Researcher: The target is a Streptococcus addiction module toxin of the RelE/StbE family.

Target sequence: MDYKIIYYTGALETLVEIKECIINNFKSETSAKKVVDNIMQKISALEIFPEVGFDADERFGKTLDKRHKTRGLTIEKDYIALYFVNDEKKEVIITHIVSTRSDYVKLFK

Starting nanobody, numbered sequentially along the chain: EVQLLESGGGEVQPGGSLRLSCAASGFTFRLSHLSWYRQAPGKQREWVSVIYAFDITKYAESVKGRFTISRDNAKNTLYLQMSSLRAEDTAVYYCAKPERYSTSVGEEDYDYWGQGTLVTVKP

Co-folded model of the target and the binder:
Amino acid sequence: MDYKIIYYTGALETLVEIKECIINNFKSETSAKKVVDNIMQKISALEIFPEVGFDADERFGKTLDKRHKTRGLTIEKDYIALYFVNDEKKEVIITHIVSTRSDYVKLFK
Amino acid sequence: EVQLLESGGGEVQPGGSLRLSCAASGFTFRLSHLSWYRQAPGKQREWVSVIYAFDITKYAESVKGRFTISRDNAKNTLYLQMSSLRAEDTAVYYCAKPERYSTSVGEEDYDYWGQGTLVTVKP
């Protein structure tokens, strides 16, 4: 039984920002849609393999969210999708999409 | 409160075209995904098309190449351009929105529905 992927509003806002940045830098809506589609396609693998992502707490040496186990999925070396799994409801919750070059651990207090 | 209001239905000849609209309010339109569903008399409601927050679109196989979903974020309006209409396209058409954003949704995940607009393709 496949898992359902749910996106937090903040993760959606980041995807919109990525699309807009690519449009501004490359003047190509086609290229921007392709990049966002690729990100979402990589995330969709979590429908079948929800626990494939790395242990984010272990990688960063800190509990990122006390309410659940945070996992990360690296996308094309440029982005990480941070998520948790609700096995009861068969859901994967995408909480953040972050750049691999940012200090994204600061988002978690 | 979320409100969805469809319009643009009517009678057409086979091979004809119609454009449906869905006026939306009460949510952040640009960050939502929205679907068209339809229900023919005596049949179960079926999914027609979806547009996601990034204007990525998907279509039911029965309408691919004939229908185009789009939206205008400035007007908070969802559209369905229908062309090459057939008798089997006769149905009440609904726009729908889920409470939570997901790329893997069935009909049961849509929480808000418009009243519907009737499309009749004459034999």

Modeller: All structures and binding effects here are computed predictions that only experiments could confirm.

Researcher: What does R100V, in the binder's CDR3, do to the starting template?

Modeller: Predicted binding is greatly reduced. Binder Arg100 lies against target Ile6 and forms a salt bridge with target Glu91, both on strands. Valine is short and uncharged, and with it no reliable complex emerges. The missing charge pair is a plausible cause, and the template keeps arginine.

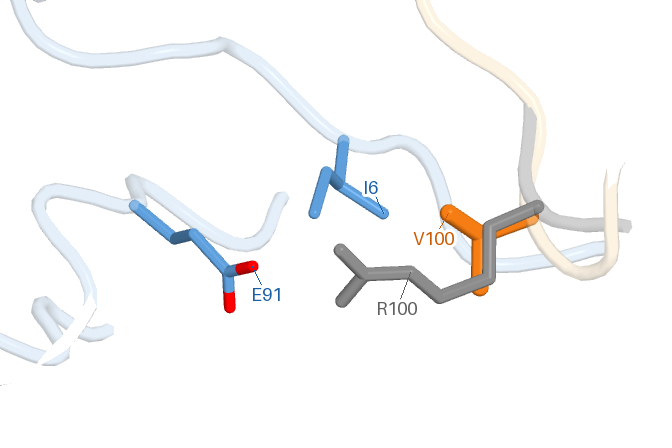
R100V beside target Ile6 and Glu91, with the old side chain gray, the new one orange and target residues blue. In every panel, a dashed line is a polar contact in that particular model; some don't hold up in repeat predictions, and the text doesn't count them.

Researcher: What about F54V in CDR2, with R100G and S102V in CDR3?

Modeller: That candidate ranks lower and is set aside. Binder Val54 keeps much of phenylalanine's helical patch but loses target Met40. In CDR3, Gly100 gives up arginine's contacts, Val102 trades a hydrogen bond to target Ile5 for contact with target Ile6, and Tyr101 loses its backbone bond to target Tyr7. No single edit can be blamed.

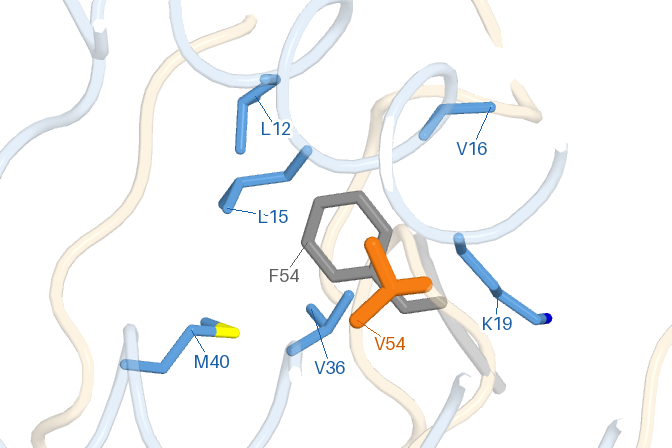
F54V with target Leu12, Leu15, Val16, Lys19, Val36 and Met40.

Researcher: How does Y52N in CDR2 fare?

Modeller: It comes out ahead in the prediction and becomes the template. Neither tyrosine nor asparagine holds a lasting target contact, but binder Arg30 gains a salt bridge with target Glu13, and binder Ile56 now meets target Lys33. The benefit may be indirect, with a smaller side chain letting the loops settle differently.

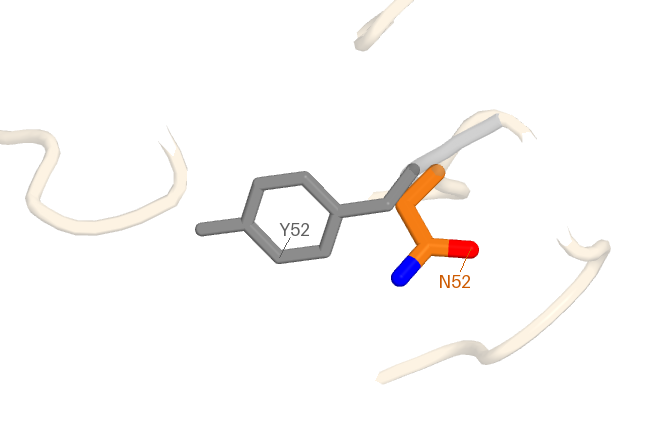
Y52N, with no target residue near enough to draw.

Researcher: And L31K in CDR1, together with R100H and Y101F?

Modeller: Predicted binding falls sharply, so the template stays. Binder Leu31 normally rests on target Leu12, Glu13 and Val16, while binder Tyr101 covers target Tyr7 and Leu12. The edits put a charge on a largely nonpolar patch and remove both the arginine and the tyrosine hydroxyl. With no dependable arrangement predicted, their separate effects are unknown.

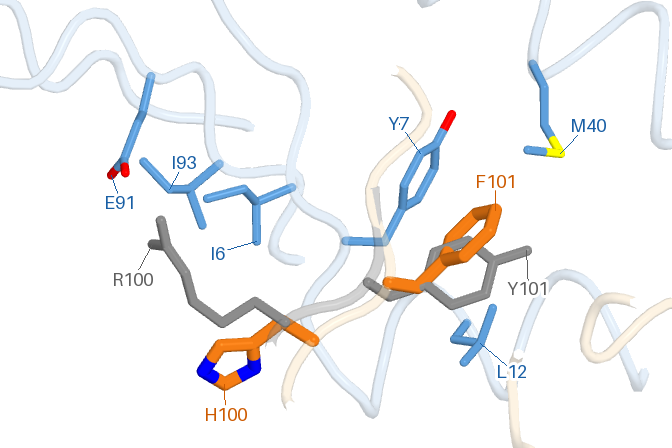
Y101F and R100H with target Ile6, Tyr7, Leu12, Met40, Glu91 and Ile93.

Researcher: What happens with R30H in CDR1?

Modeller: Predicted binding is essentially unchanged, and the template keeps Arg30. Histidine drops the salt bridge to target Glu13, and binder Leu31 also loses touch with that glutamate. This charge pair seems to contribute little, perhaps because water competes for it.

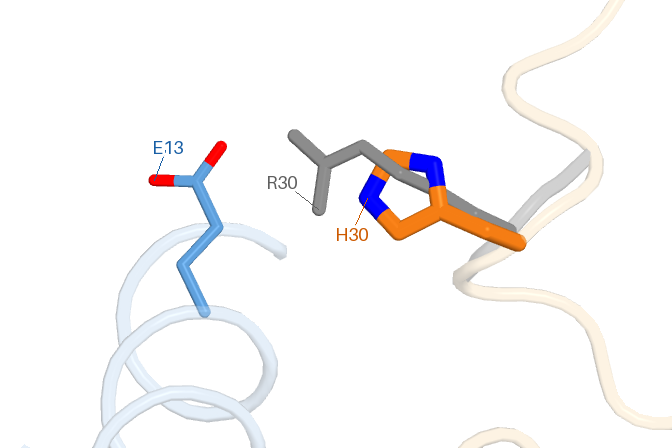
R30H beside target Glu13.

Researcher: Where does Y101T land?

Modeller: It ranks lower and is not kept. Binder Thr101 preserves the backbone hydrogen bond with target Tyr7 and the contact with target Leu12, but no longer packs against Tyr7. Binder Thr103 gains hydrogen bonds to target Ile5 and Glu47, which apparently cannot replace the broad surface of an aromatic ring.

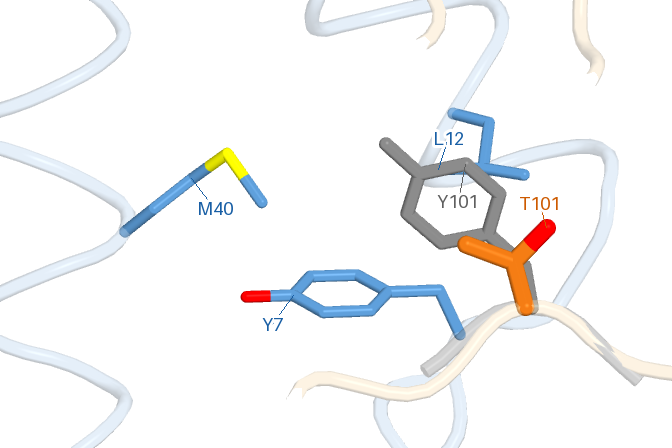
Y101T with target Tyr7, Leu12 and Met40.

Researcher: What does F54V do on its own?

Modeller: It ranks about level, leaving the template as it is. Like phenylalanine, binder Val54 touches target Leu15, Val16 and Val36 and hydrogen-bonds through its backbone to target Lys19. Its contact with target Met40 goes, as does that of binder Ile56 with target Lys33. A small hydrophobic side chain appears sufficient here.

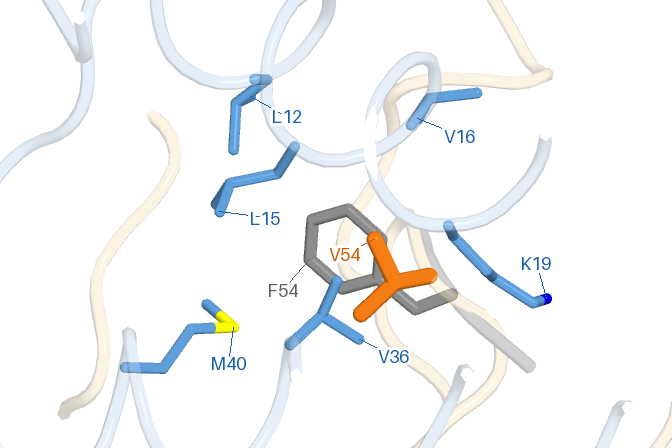
F54V among target Leu12, Leu15, Val16, Lys19, Val36 and Met40.

Researcher: How about D55Q and I56D in CDR2, plus D109Q in CDR3?

Modeller: The candidate comes out far behind in the prediction and is dropped. Binder Asp55 and Asp109 pair with target Lys19 and Lys4 respectively, and neutral glutamines lose those salt bridges. Binder Ile56 lies against target Lys33 and Asp37; aspartate there pairs with the lysine but sits near the like charge of Asp37. Lost attraction and added repulsion could both contribute.

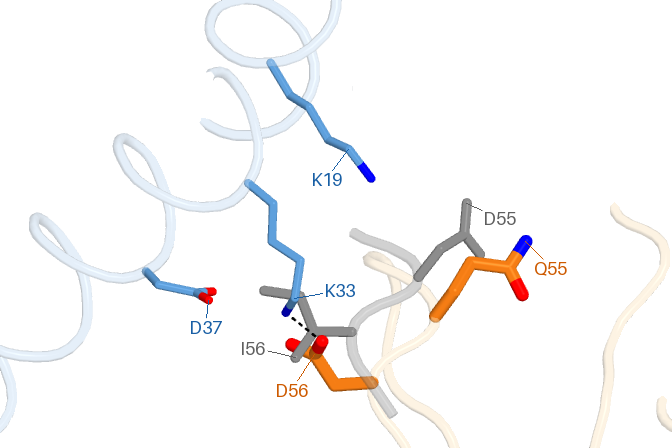
I56D and D55Q with target Lys19, Lys33 and Asp37.

Researcher: Suppose F54V comes with S102T and E107V in CDR3?

Modeller: Predicted binding is improved, and all three edits enter the template. Binder Val54 again holds the helical patch without target Met40. Binder Thr102 keeps serine's hydrogen bond to the target Ile5 backbone but loses contact with target Lys4, and binder position 107 has no stable target contact before or after. F54V alone is neutral, which points to the other edits or the combination, but the contacts don't explain the gain.

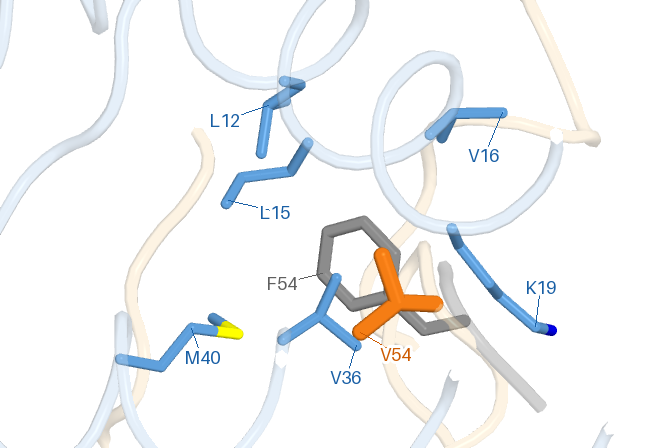
F54V shown against target Leu12, Leu15, Val16, Lys19, Val36 and Met40.

Researcher: What follows from T102V?

Modeller: It ranks higher and is carried forward. Replacing threonine's hydroxyl with a methyl removes the hydrogen bond to target Ile5, but binder Val102 now leans on target Lys4, and binder Thr103 bonds backbone to backbone with Ile5. Valine favors extended conformations, so it may help CDR3 lie along the target strand.

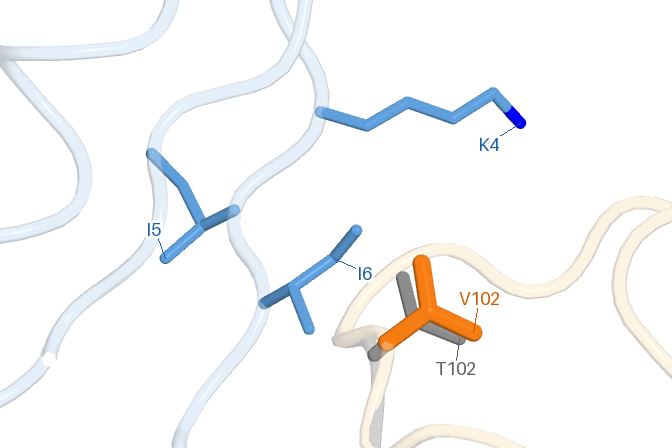
T102V with target Lys4, Ile5 and Ile6.

Researcher: And D109E?

Modeller: Predicted binding is reduced, so binder Asp109 stays. Glutamate still forms the salt bridge with target Lys4 and also packs against it. However, binder Val102 loses that lysine, and binder Thr103 loses its backbone bond to target Ile5. The charge is the same, so the extra length probably disturbs the neighboring fit.

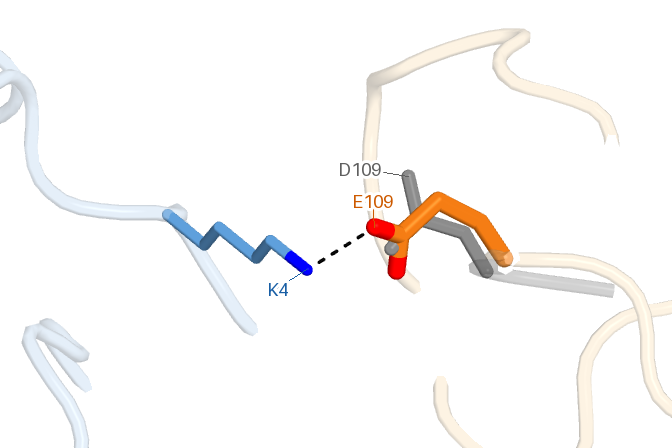
D109E beside target Lys4.

Researcher: How does V54T compare with the template?

Modeller: It comes out behind in the prediction, and valine is retained. Binder Thr54 keeps the same contacts with target Leu15, Val16, Lys19 and Val36, though binder Ile56 slips off target Lys33. Threonine has nearly valine's shape, so the likely cost is placing a hydroxyl against a hydrophobic surface.

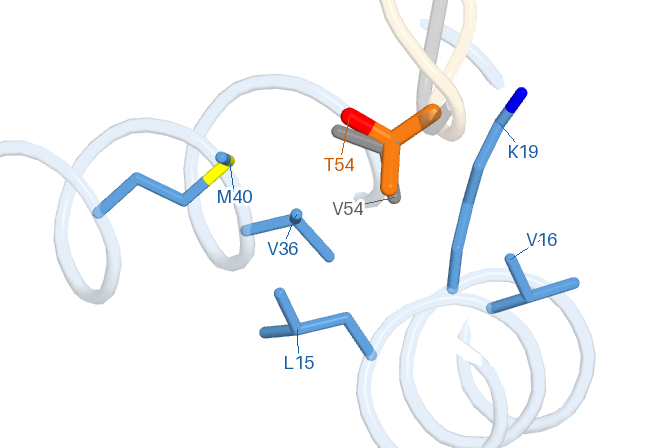
V54T with target Leu15, Val16, Lys19, Val36 and Met40.

Researcher: What about L31S, A53L and T103Y, one in each CDR?

Modeller: That candidate ranks far lower, and none of it is kept. Binder Ser31 still touches target Leu12 and now hydrogen-bonds to target Glu13. Binder Tyr103 keeps its backbone bond but shifts its packing from target Tyr7 to Ile5, Met40 and Ser44. Where binder Ala53 only grazes the surface, leucine covers target Leu12, Leu15, Val16 and Met40, while binder Val54 loses Leu15, Val16 and its hydrogen bond to target Lys19. Leucine may crowd out its neighbor, though no edit is isolated.

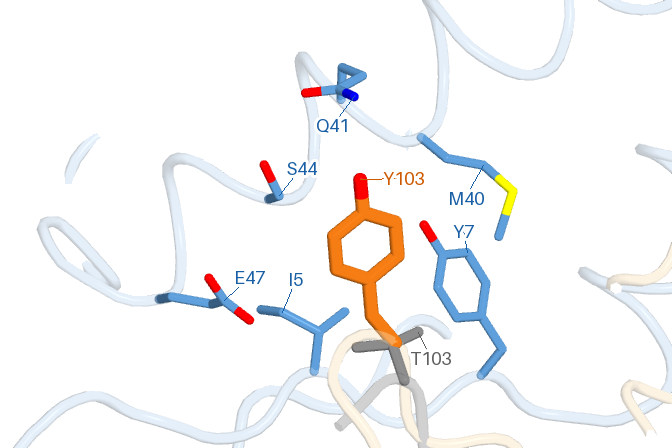
T103Y with target Ile5, Tyr7, Met40, Gln41, Ser44 and Glu47.

Researcher: What is the effect of V102Y?

Modeller: Predicted binding is reduced, and the template keeps Val102. Tyrosine retains the contact with target Lys4 and adds target Ile6, so the contacts alone don't account for the drop. A bulky ring may simply fit less comfortably beside this strand.

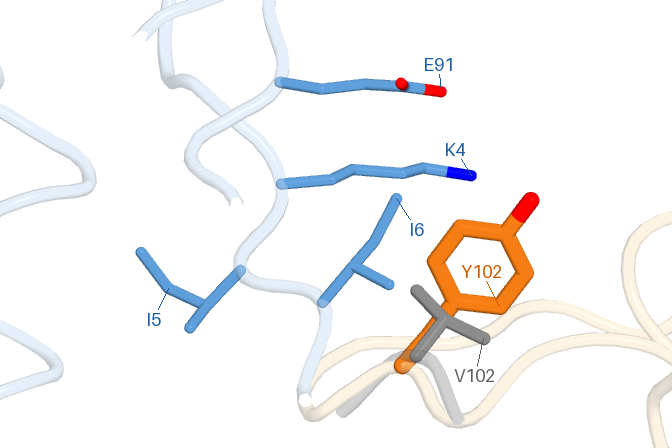
V102Y with target Lys4, Ile5, Ile6 and Glu91.

Researcher: And R100L?

Modeller: It falls far behind in the prediction, so arginine stays. Binder Leu100 still rests on target Ile6 but cannot form the salt bridge with target Glu91. Since the packing survives, this suggests that arginine's charged tip is what matters, in keeping with R100V.

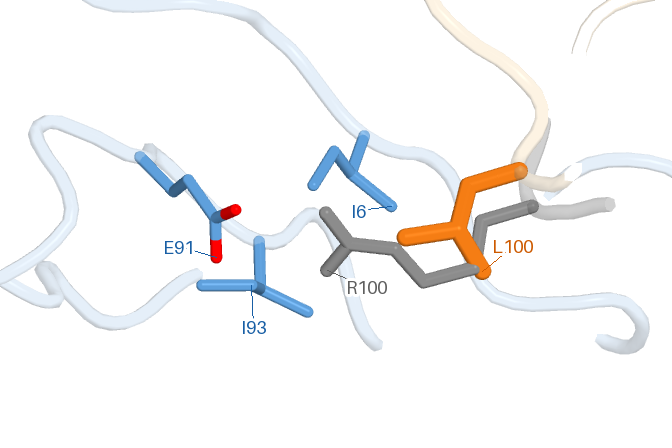
R100L with target Ile6, Glu91 and Ile93.

Researcher: How do L31G, Y101A and D109S fare together?

Modeller: Predicted binding is greatly reduced, and the template stands. The edits strip away the side chains that cover target Tyr7, Leu12 and Glu13, along with the charge that pairs with target Lys4. No trustworthy complex is predicted, and the loss cannot be divided among them.

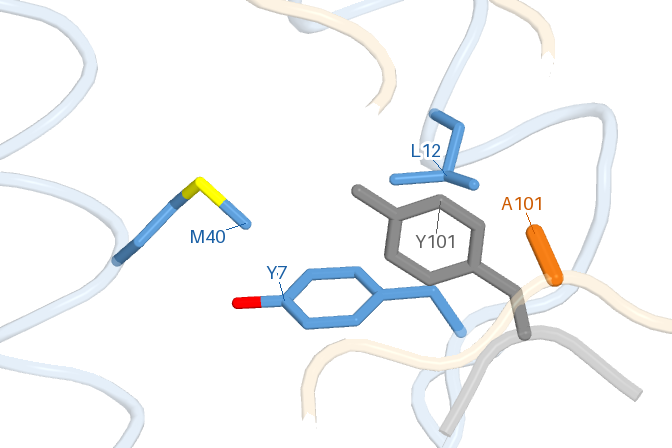
Y101A with target Tyr7, Leu12 and Met40.

Researcher: What does N52D do?

Modeller: Predicted binding is about the same, and binder Asn52 remains. Either side chain only brushes target Met40, although with aspartate binder Ile56 loses contact with target Lys33. This peripheral position seems to accept a small polar residue with or without a negative charge.

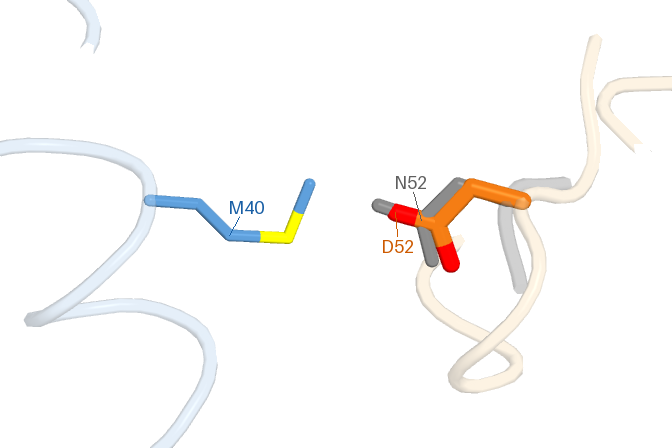
N52D beside target Met40.

Researcher: Which design ranks highest overall?

Modeller: The template that carries Y52N, F54V, S102V and E107V relative to the start, with Val102 reached by way of threonine. It ranks far above the starting nanobody, and its interface is predicted with confidence.

Its sequence: EVQLLESGGGEVQPGGSLRLSCAASGFTFRLSHLSWYRQAPGKQREWVSVINAVDITKYAESVKGRFTISRDNAKNTLYLQMSSLRAEDTAVYYCAKPERYVTSVGVEDYDYWGQGTLVTVKP

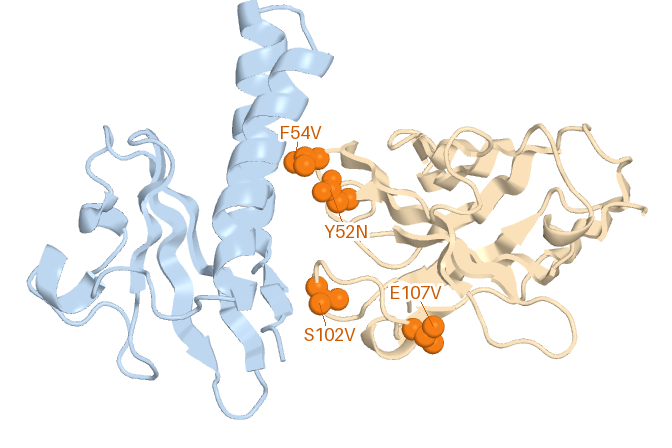
The final complex, with the target pale blue, the binder pale orange and side chains that differ from the start as orange spheres.

Researcher: So what does this target want from a binder?

Modeller: Along the target's strands, the predictions favor a CDR3 that pairs backbone to backbone, binder Tyr101 with target Tyr7 and binder Thr103 with target Ile5. They prefer an aromatic ring at binder position 101 and a compact, nonpolar valine at 102. Salt bridges flank that stretch: binder Arg100 with target Glu91, and binder Asp109 with target Lys4.

On the helices, they favor a hydrophobic side chain at binder position 54, valine or phenylalanine, against target Leu15, Val16 and Val36. Binder Leu31 and Ile56 add packing, and binder Asp55 pairs with target Lys19, though the evidence for these comes only from combined edits. Binder position 52 does better small and polar than as tyrosine, and position 30 tolerates histidine.

In the binder, the predictions argue against removing the charge at 100, shrinking 101, enlarging 102 to tyrosine, lengthening 109 or making 54 polar. Less certainly, they also disfavor bulk at 53 and a negative charge at 56, next to target Asp37.